The target was an antitoxin Xre/MbcA/ParS-like toxin-binding domain-containing protein from Tolumonas: MKSLELRNYNKALQAATEFFEGDMETAELWMKEPASSLGGKCPVEMLSTEEGLHTVLEVISRMEDGSFQ

The starting binder was a 125-residue nanobody: QVQLVESGGGLVQAGGSLRLSCAASGSTSGIIEVGWYRQAPGKQRELVAAIARRGNTHYADSVKGRFTISRGNAKNTVYLQMNSLSVEDTAVYYCAALDVGSASRDPLLRDYTYWGQGTQVTVSS

Here is the predicted structure of the unmutated complex.
């Protein structure tokens, strides 16, 4: 595993676990599930690049904002 | 699974105030938004107020300045403070929650996942 991908995985997992209020098991499941906000890719599939990490972190941030605009 | 229970409904005179509570239990870590809806007889159910996980809020125009949605110190409780009530506010009020824990895990889905059974609010003139 590339050190970049491991670092990105740990950053994304930390952010997702925080979102799920410390529930790391749910966060890990979320990272492995396809999401329409990622064009059908799983969050883990995005983590080989810095751009992919940024996208995943942005999705997590938007989830905190809810559905209204 | 998540259960939502509303409380605090009742009869109140016009100009009065009422505070509704929504208590959530179960697997609540994926709840990203809680909203209050209301439905008067013969009318469509309408969103009244909502609060997202980040704490940002949204209100229907008809209740702005009179109603306040808030989260309690316990993370599983949401309140709707209703002031300056009028007969037009008479309705069944429902608590609803949007959960990101579905198979899609898409926070942009507007289809609220969980609903309470409702609490009646009646405003007399």
């Amino acid at each position: 595993m590339k050190s970049l991908e491991l670092r990105n995985y740990n950053k994304a997992l930390q952010a997702a676990t925080e979102f799920f209020e410390g529930d790391m098991e749910t966060a890990e499941l979320w990272m492995k599930e396809p999401a329409s906000s990622l064009g059908g890719k799983c969050p883990v599939e995005m983590l080989s690049t810095e751009e992919g990490l940024h996208t995943v972190l942005e999705v997590i941030s938007r989830m905190e904002d809810g559905s209204f605009q | 699974q998540v259960q939502l229970v509303e409380s605090g409904g009742g009869l109140v005179q016009a100009g009065g105030s009422l505070r509704l509570s929504c208590a959530a239990s179960g697997s609540t870590s994926g709840i990203i938004e809680v909203g209050w809806y209301r439905q008067a007889p013969g009318k469509q159910r309408e969103l009244v107020a909502a609060i997202a996980r980040r704490g940002n809020t949204h209100y229907a125009d008809s209740v702005k300045g009179r109603f306040t949605i808030s989260r309690g110190n316990a993370k599983n409780t949401v309140y709707l403070q209703m002031n300056s009530l009028s007969v037009e506010d008479t309705a069944v009020y429902y608590c609803a929650a949007l959960d990101v824990g579905s198979a899609s895990r898409d926070p942009l889905l507007r289809d609220y996942t969980y609903w309470g059974q409702g609490t009646q609010v009646t405003v007399s003139s």

The site combined helical residues, including the target's hydrophobic Phe19, Phe20, Trp30 and Met63 and charged Arg62 and Glu64, with loops carrying Glu21, Ser36, Ser37, Ser67 and Phe68. Numbering is sequential along each chain and follows no antibody scheme. All structures and binding effects described here were computed, not measured. Each mutant was built on and compared with the baseline, the best design up to that point.

## Mutant 1: positions 29 and 53

Variant p.Ser29Arg/p.Arg53Leu was predicted to behave as a compromised binder. Neither it nor the starting nanobody could be placed reliably on the target, so contacts could not explain the result. The start remained the baseline.

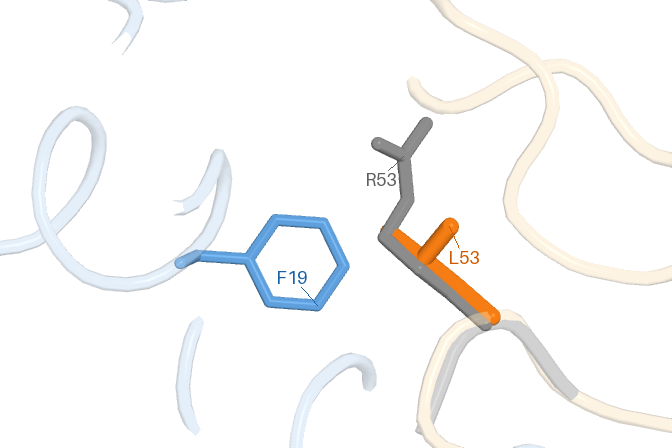
p.Arg53Leu near target Phe19, with the old binder laid onto the new pose, the old side chain gray, the new one orange and the target blue. In every panel, a dashed line is a polar contact in that particular model; only those that persist from model to model count as bonds in the text.

## Mutant 2: positions 103 and 106

p.Ala103Phe/p.Asp106Lys: a far better predicted binder, and the new baseline. The complex now had a well-defined pose, with Phe103 in CDR3 resting against target Met63, Gly66 and Ser67. Lys106 made no lasting contact. Burial of the large aromatic ring plausibly anchored the loop, although the charge reversal at 106 may also have contributed.

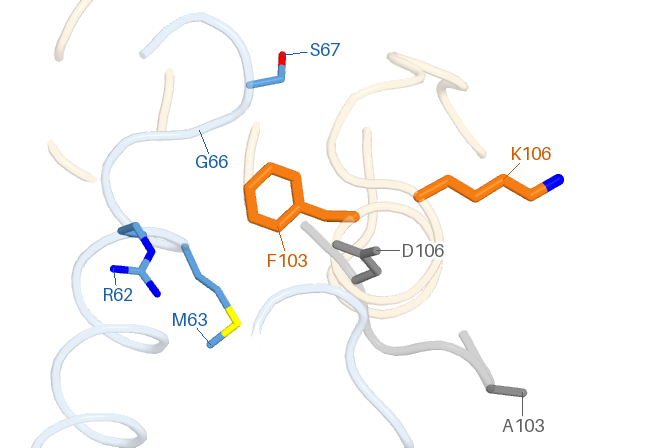
p.Ala103Phe/p.Asp106Lys with target Arg62, Met63, Gly66 and Ser67, the old binder overlaid on the new pose.

## Mutant 3: positions 103 and 110

Following p.Phe103Ile/p.Arg110Gln, the nanobody was expected to bind far less tightly. In the baseline, Arg110 of CDR3 had hydrogen-bonded to target Ser67 and lain against Phe68, while Phe103 covered target Met63. The mutant had no reliable pose, perhaps because both supports were altered at once.

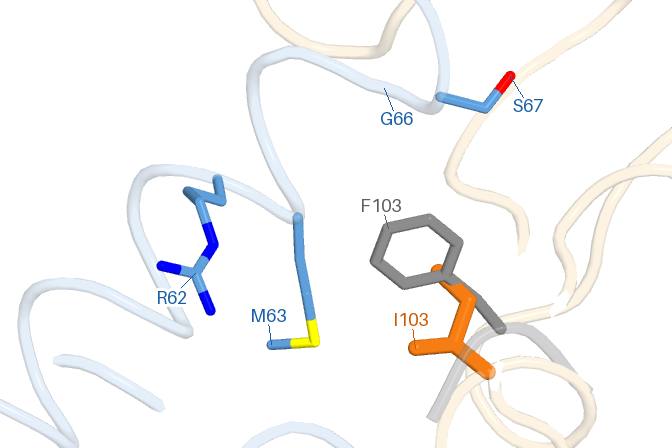
p.Phe103Ile beside target Arg62, Met63, Gly66 and Ser67.

## Mutant 4: positions 53 and 54

Variant p.Arg53Leu/p.Arg54Lys was modelled as an improved binder and became the baseline. The pose shifted. In CDR2, Arg53 had contacted target Phe19 and Glu64, whereas Leu53 lay across Phe19, Phe20 and Glu21. Lys54 gave up arginine's salt bridges to target Glu64 and Asp65 but hydrogen-bonded to the Glu18 backbone.

Elsewhere, binder Ile32 reached target Phe20, binder Ser29 moved from target Phe20 and Asp23 to Thr26, and binder Leu47 left target Phe68. Better coverage of the aromatic patch probably helped. Leu53 had also appeared in the unsuccessful mutant 1, so any benefit seemed to depend on the surrounding sequence.

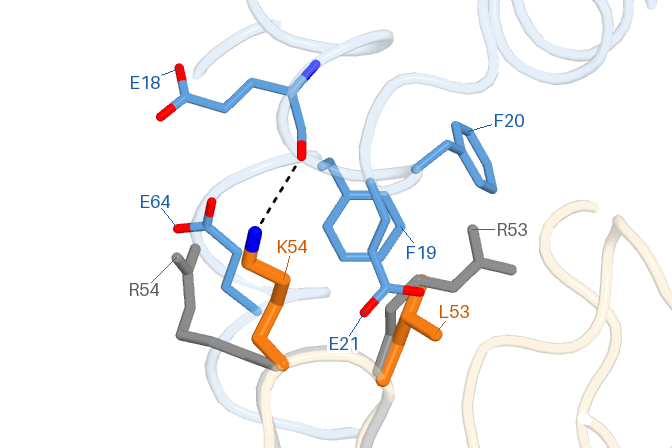
p.Arg53Leu/p.Arg54Lys with target Glu18, Phe19, Phe20, Glu21 and Glu64, the old binder overlaid on the new pose.

## Mutant 5: positions 53 and 103

p.Leu53Arg/p.Phe103Tyr: a worse binder by prediction. Arg53 gained a salt bridge to target Glu21 but lost Phe20, as did binder Ile32. Tyr103 stayed against target Met63 and Ser67 but lost the Arg62 contact and the backbone hydrogen bond to Ser37. The new charge pair apparently did not repay these losses.

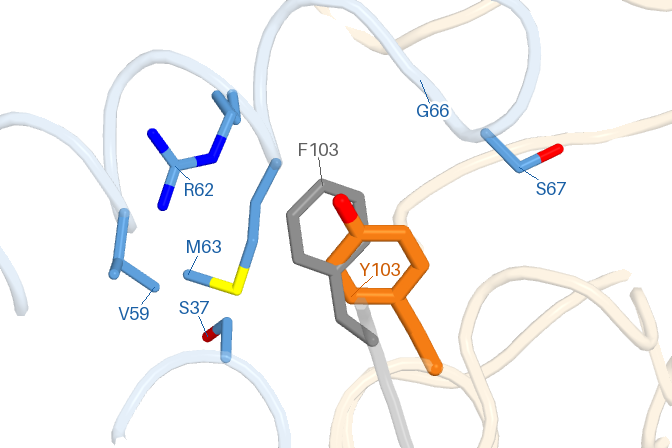
p.Phe103Tyr among target Ser37, Arg62, Met63 and Ser67.

## Mutant 6: positions 32 and 58

Following p.Ile32Thr/p.His58Val, predicted binding was far weaker, with no dependable pose. Ile32 in CDR1 had sat against target Phe19, Phe20 and Met63, and His58 in CDR2 against target Phe68. A small polar threonine probably suited that hydrophobic cluster poorly, and valine offered no ring at 58.

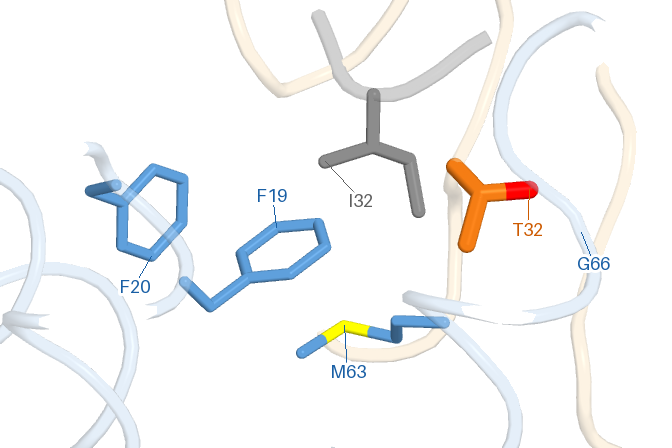
p.Ile32Thr beside target Phe19, Phe20 and Met63.

## Mutant 7: positions 30 and 110

Variant p.Gly30Asn/p.Arg110His was predicted to be severely compromised and could not be placed with confidence. Gly30 in CDR1 had only grazed target Thr26, and Arg110 had leaned on target Ser67. These modest contacts did not explain so large a drop, though CDR1 may have needed glycine's backbone freedom.

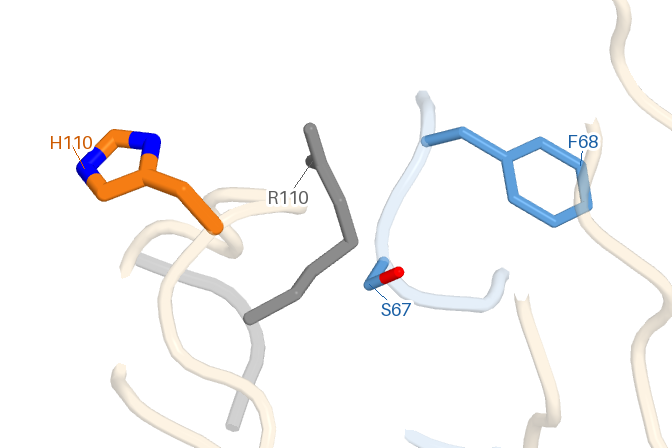
p.Arg110His near target Ser67 and Phe68.

## Mutant 8: positions 100 and 103

p.Val100Ile/p.Phe103Leu: a far worse binder in the model, with an uncertain pose. Val100 in CDR3 had fitted against target Phe20, Trp30 and Met63, and Phe103 against target Arg62, Met63 and Ser67. Both replacements were hydrophobic, suggesting that shape mattered at one or both positions.

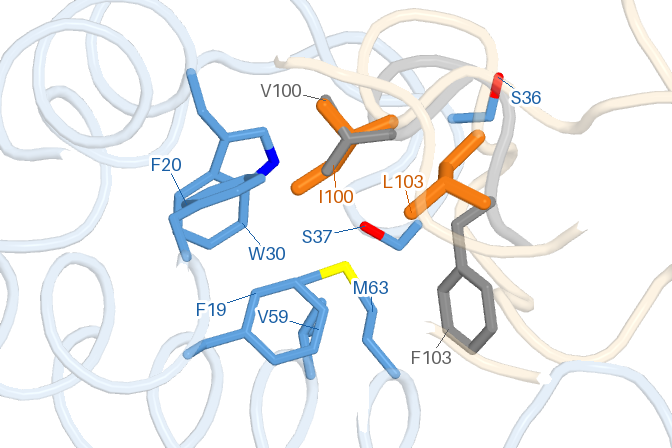
p.Val100Ile/p.Phe103Leu laid onto the earlier pose, near target Phe20, Trp30, Ser37 and Met63.

## Mutant 9: positions 58 and 105

Following p.His58Tyr/p.Arg105Leu, the nanobody was expected to bind more tightly, and it became the baseline. Tyr58 kept the contact with target Phe68, using a larger ring. In CDR3, Arg105 had touched target Ser37 and Val59 and hydrogen-bonded to Ser37 and Arg62, whereas Leu105 simply rested on Arg62. Removing a positive charge near that arginine, improving aromatic packing, or both may have outweighed the lost bonds.

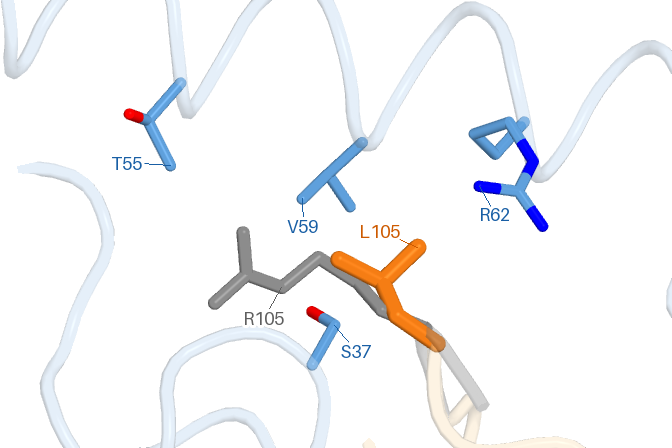
p.Arg105Leu beside target Ser37, Thr55, Val59 and Arg62.

## Mutant 10: positions 53 and 110

Variant p.Leu53Arg/p.Arg110Ser was computed to be a compromised binder. Arg53 paired with target Glu21, but the binder's framework Arg71 lost its own salt bridge to that residue, and binder Ile32 lost target Phe20. Arg110 had hydrogen-bonded to the backbone of target Ser67 and Gln69, while the short Ser110 scarcely reached Ser67. One salt bridge thus seemed merely to replace another as other contacts thinned.

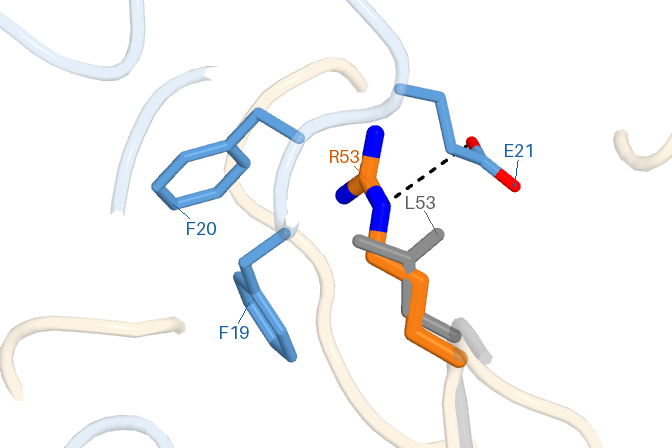
p.Leu53Arg beside target Phe19, Phe20 and Glu21.

## Mutant 11: positions 98 and 103

p.Leu98Phe/p.Phe103Asp: a much worse predicted binder, lacking a reliable pose. Leu98 in CDR3 had only brushed target Ser67 and may have had little room to grow. Asp103 put a charge where a ring had covered target Met63, a likely penalty even with Arg62 nearby.

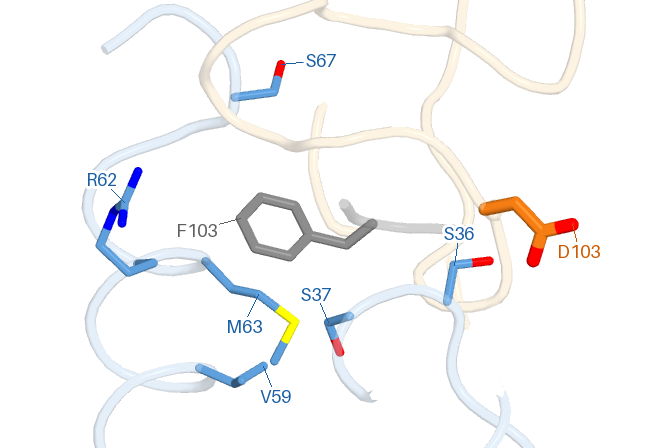
p.Phe103Asp laid onto the earlier pose, near target Ser37, Arg62, Met63 and Ser67.

## Mutant 12: positions 53 and 105

Following p.Leu53Phe/p.Leu105Asn, the nanobody was predicted to bind less tightly. Like leucine, Phe53 touched target Phe19, Phe20 and Glu21. Asn105 traded packing against target Arg62 for hydrogen bonds to it and to the Ser37 backbone. Polar groups must shed water to form such bonds, so the trade may have been unfavorable, though the bulkier Phe53 could also have been responsible.

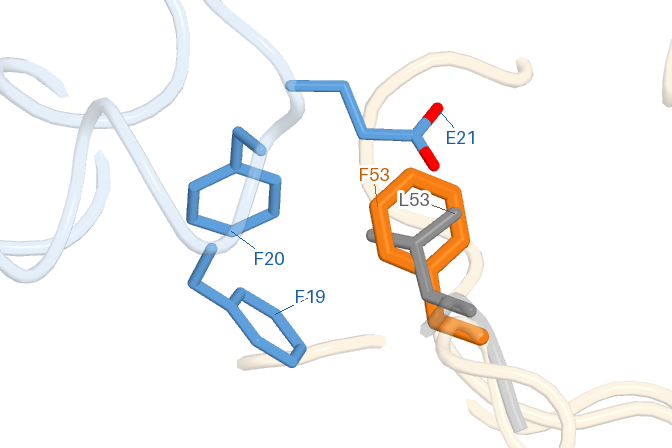
p.Leu53Phe against target Phe19, Phe20 and Glu21.

## Mutant 13: positions 53 and 104

Variant p.Leu53Ile/p.Ser104Asn was modelled as roughly equivalent to the baseline, which was retained. Ile53 preserved the contacts with target Phe19, Phe20 and Glu21. In CDR3, Ser104 had skimmed target Ser37, and Asn104 touched it and Ser36 just as lightly. Both positions appeared to tolerate these modest changes.

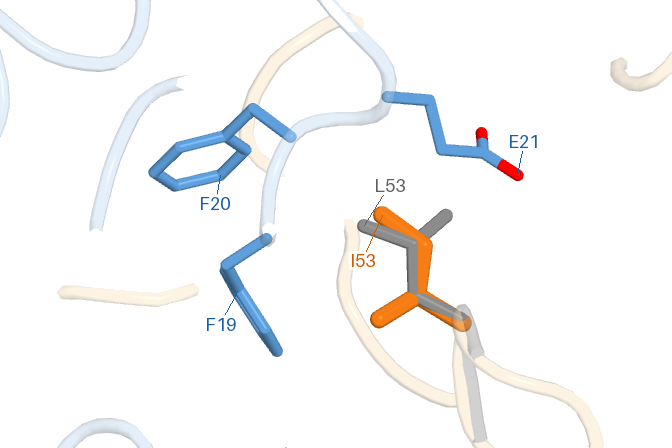
p.Leu53Ile against target Phe19, Phe20 and Glu21.

## Mutant 14: positions 58 and 103

p.Tyr58Gly/p.Phe103Asn: a far worse binder by computation, with no well-defined pose. Tyr58 had covered target Phe68, and Phe103 the surface around target Met63. Removing both rings probably stripped packing from two parts of the interface.

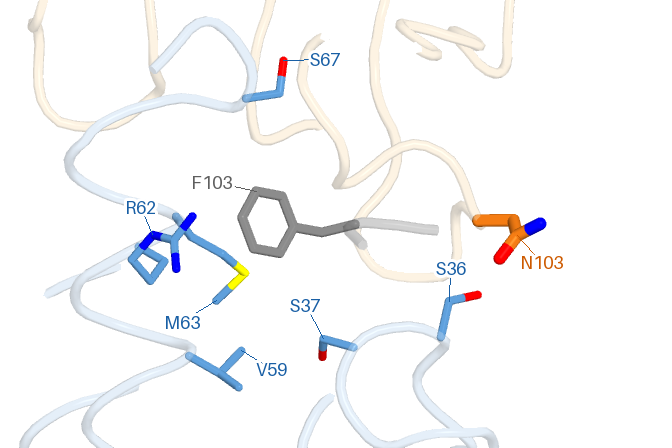
p.Phe103Asn laid onto the earlier pose, near target Ser37, Arg62, Met63 and Ser67.

## Mutant 15: positions 29 and 103

Following p.Ser29Ile/p.Phe103Tyr, binding was expected to be far weaker. Ile29 in CDR1 lacked serine's hydrogen bond to target Thr26 and hardly touched it. Tyr103 still met target Arg62 and Met63 but again lost the backbone bond to Ser37. Binder Gly101 also lost its bonds to target Ser36, and binder Ile32 left target Phe20, suggesting that both loops were disturbed.

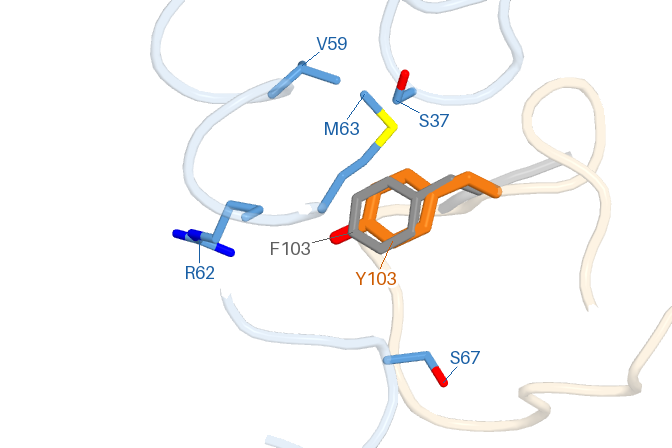
p.Phe103Tyr among target Ser37, Val59, Arg62, Met63 and Ser67.

## Mutant 16: positions 33 and 103

Variant p.Glu33His/p.Phe103Leu was predicted to behave as a badly compromised binder, and its placement was uncertain. The binder's Glu33, in CDR1, had hydrogen-bonded to both the side chain and backbone of target Ser67 and lain against Phe68. Histidine may not have reproduced that geometry, while Leu103 offered less surface than the ring it replaced.

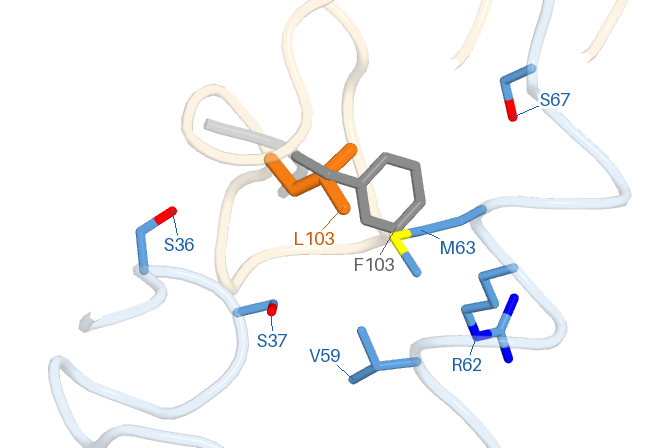
p.Phe103Leu near target Ser37, Arg62, Met63 and Ser67.

## Mutant 17: positions 98 and 110

p.Leu98Thr/p.Arg110Asp: a far worse predicted binder, without a dependable pose. Arg110 had been close to target Arg62, so an acid might have seemed a good match. However, aspartate is short and cannot donate side-chain hydrogen bonds, so the links to the backbone of target Ser67 and Gln69 were probably lost. Leu98 had made little target contact, but its replacement could have affected the loop itself.

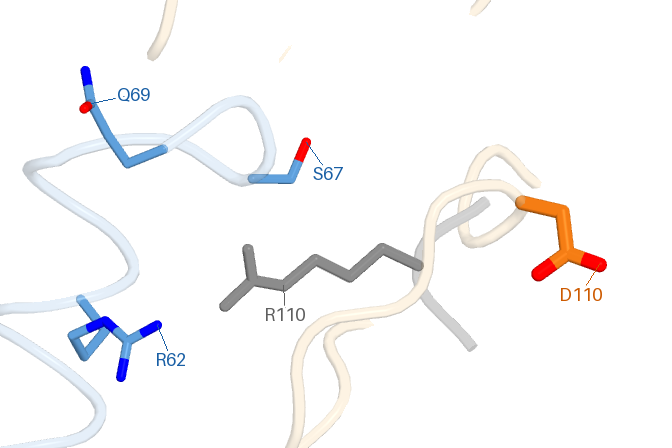
p.Arg110Asp laid onto the earlier pose, near target Arg62, Ser67 and Gln69.

## Mutant 18: positions 30 and 103

Following p.Gly30Lys/p.Phe103Met, the nanobody was modelled as binding much less tightly. Lys30 formed a salt bridge with the target's Glu33, but neighboring binder Ser29 lost its hold on target Thr26. Met103 kept the backbone bond to target Ser37 and the contacts with Met63 and Ser67, but not Arg62. An added charge pair again seemed unable to offset lost contacts.

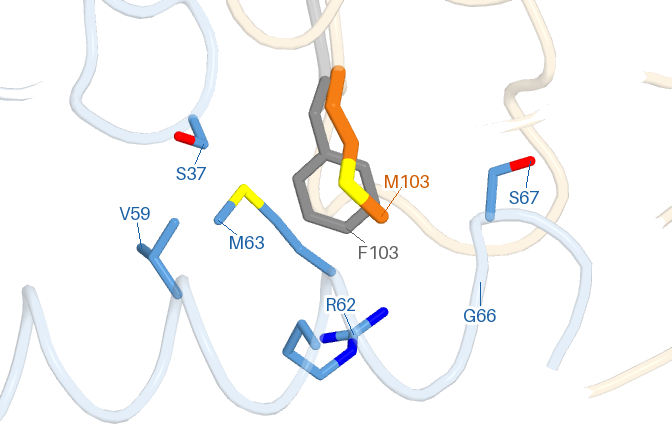
p.Phe103Met among target Ser37, Arg62, Met63 and Ser67.

## The resulting design

The best design overall was mutant 9: QVQLVESGGGLVQAGGSLRLSCAASGSTSGIIEVGWYRQAPGKQRELVAAIALKGNTYYADSVKGRFTISRGNAKNTVYLQMNSLSVEDTAVYYCAALDVGSFSLKPLLRDYTYWGQGTQVTVSS

It carried p.Arg53Leu/p.Arg54Lys/p.His58Tyr/p.Ala103Phe/p.Arg105Leu/p.Asp106Lys, had a confidently modelled interface and was predicted to bind far better than the start.

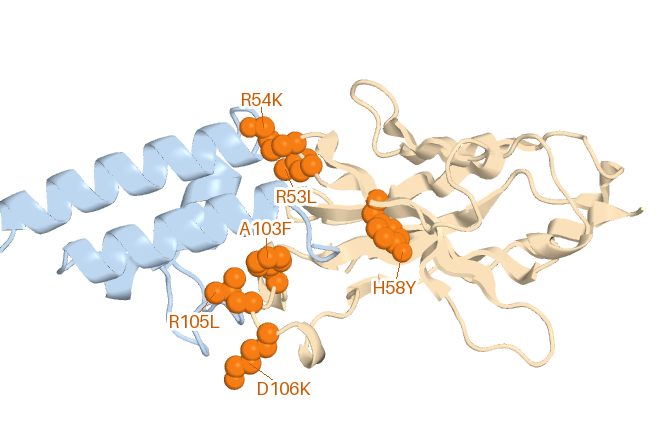
The final complex, with the target pale blue, the binder pale orange and side chains that differ from the start as orange spheres.

## What the predictions favored

Substitutions came in pairs, so preferences at single positions remained inferences. The predictions favored close-fitting hydrophobic cover of target Phe19, Phe20, Trp30 and Met63, supplied by binder Ile32, Val100, Phe103 and leucine or isoleucine at 53. Every mutant that replaced Phe103 fared worse, even with tyrosine. A ring at binder position 58 suited target Phe68, and binder Leu105 suited target Arg62.

Around this core, the favored polar contacts joined binder Ser29 to target Thr26, binder Lys54 and Asn56 to the backbone of target Glu18 and Asp65 respectively, binder Arg71 to target Glu21, and binder Glu33 and Arg110 to target Ser67. The backbone of binder Gly101 and Phe103 paired with target Ser36 and Ser37.

The predictions argued against making the binder's hydrophobic core polar, shortening its Arg110, enlarging its Gly30, or adding salt bridges and hydrogen bonds at the expense of existing packing.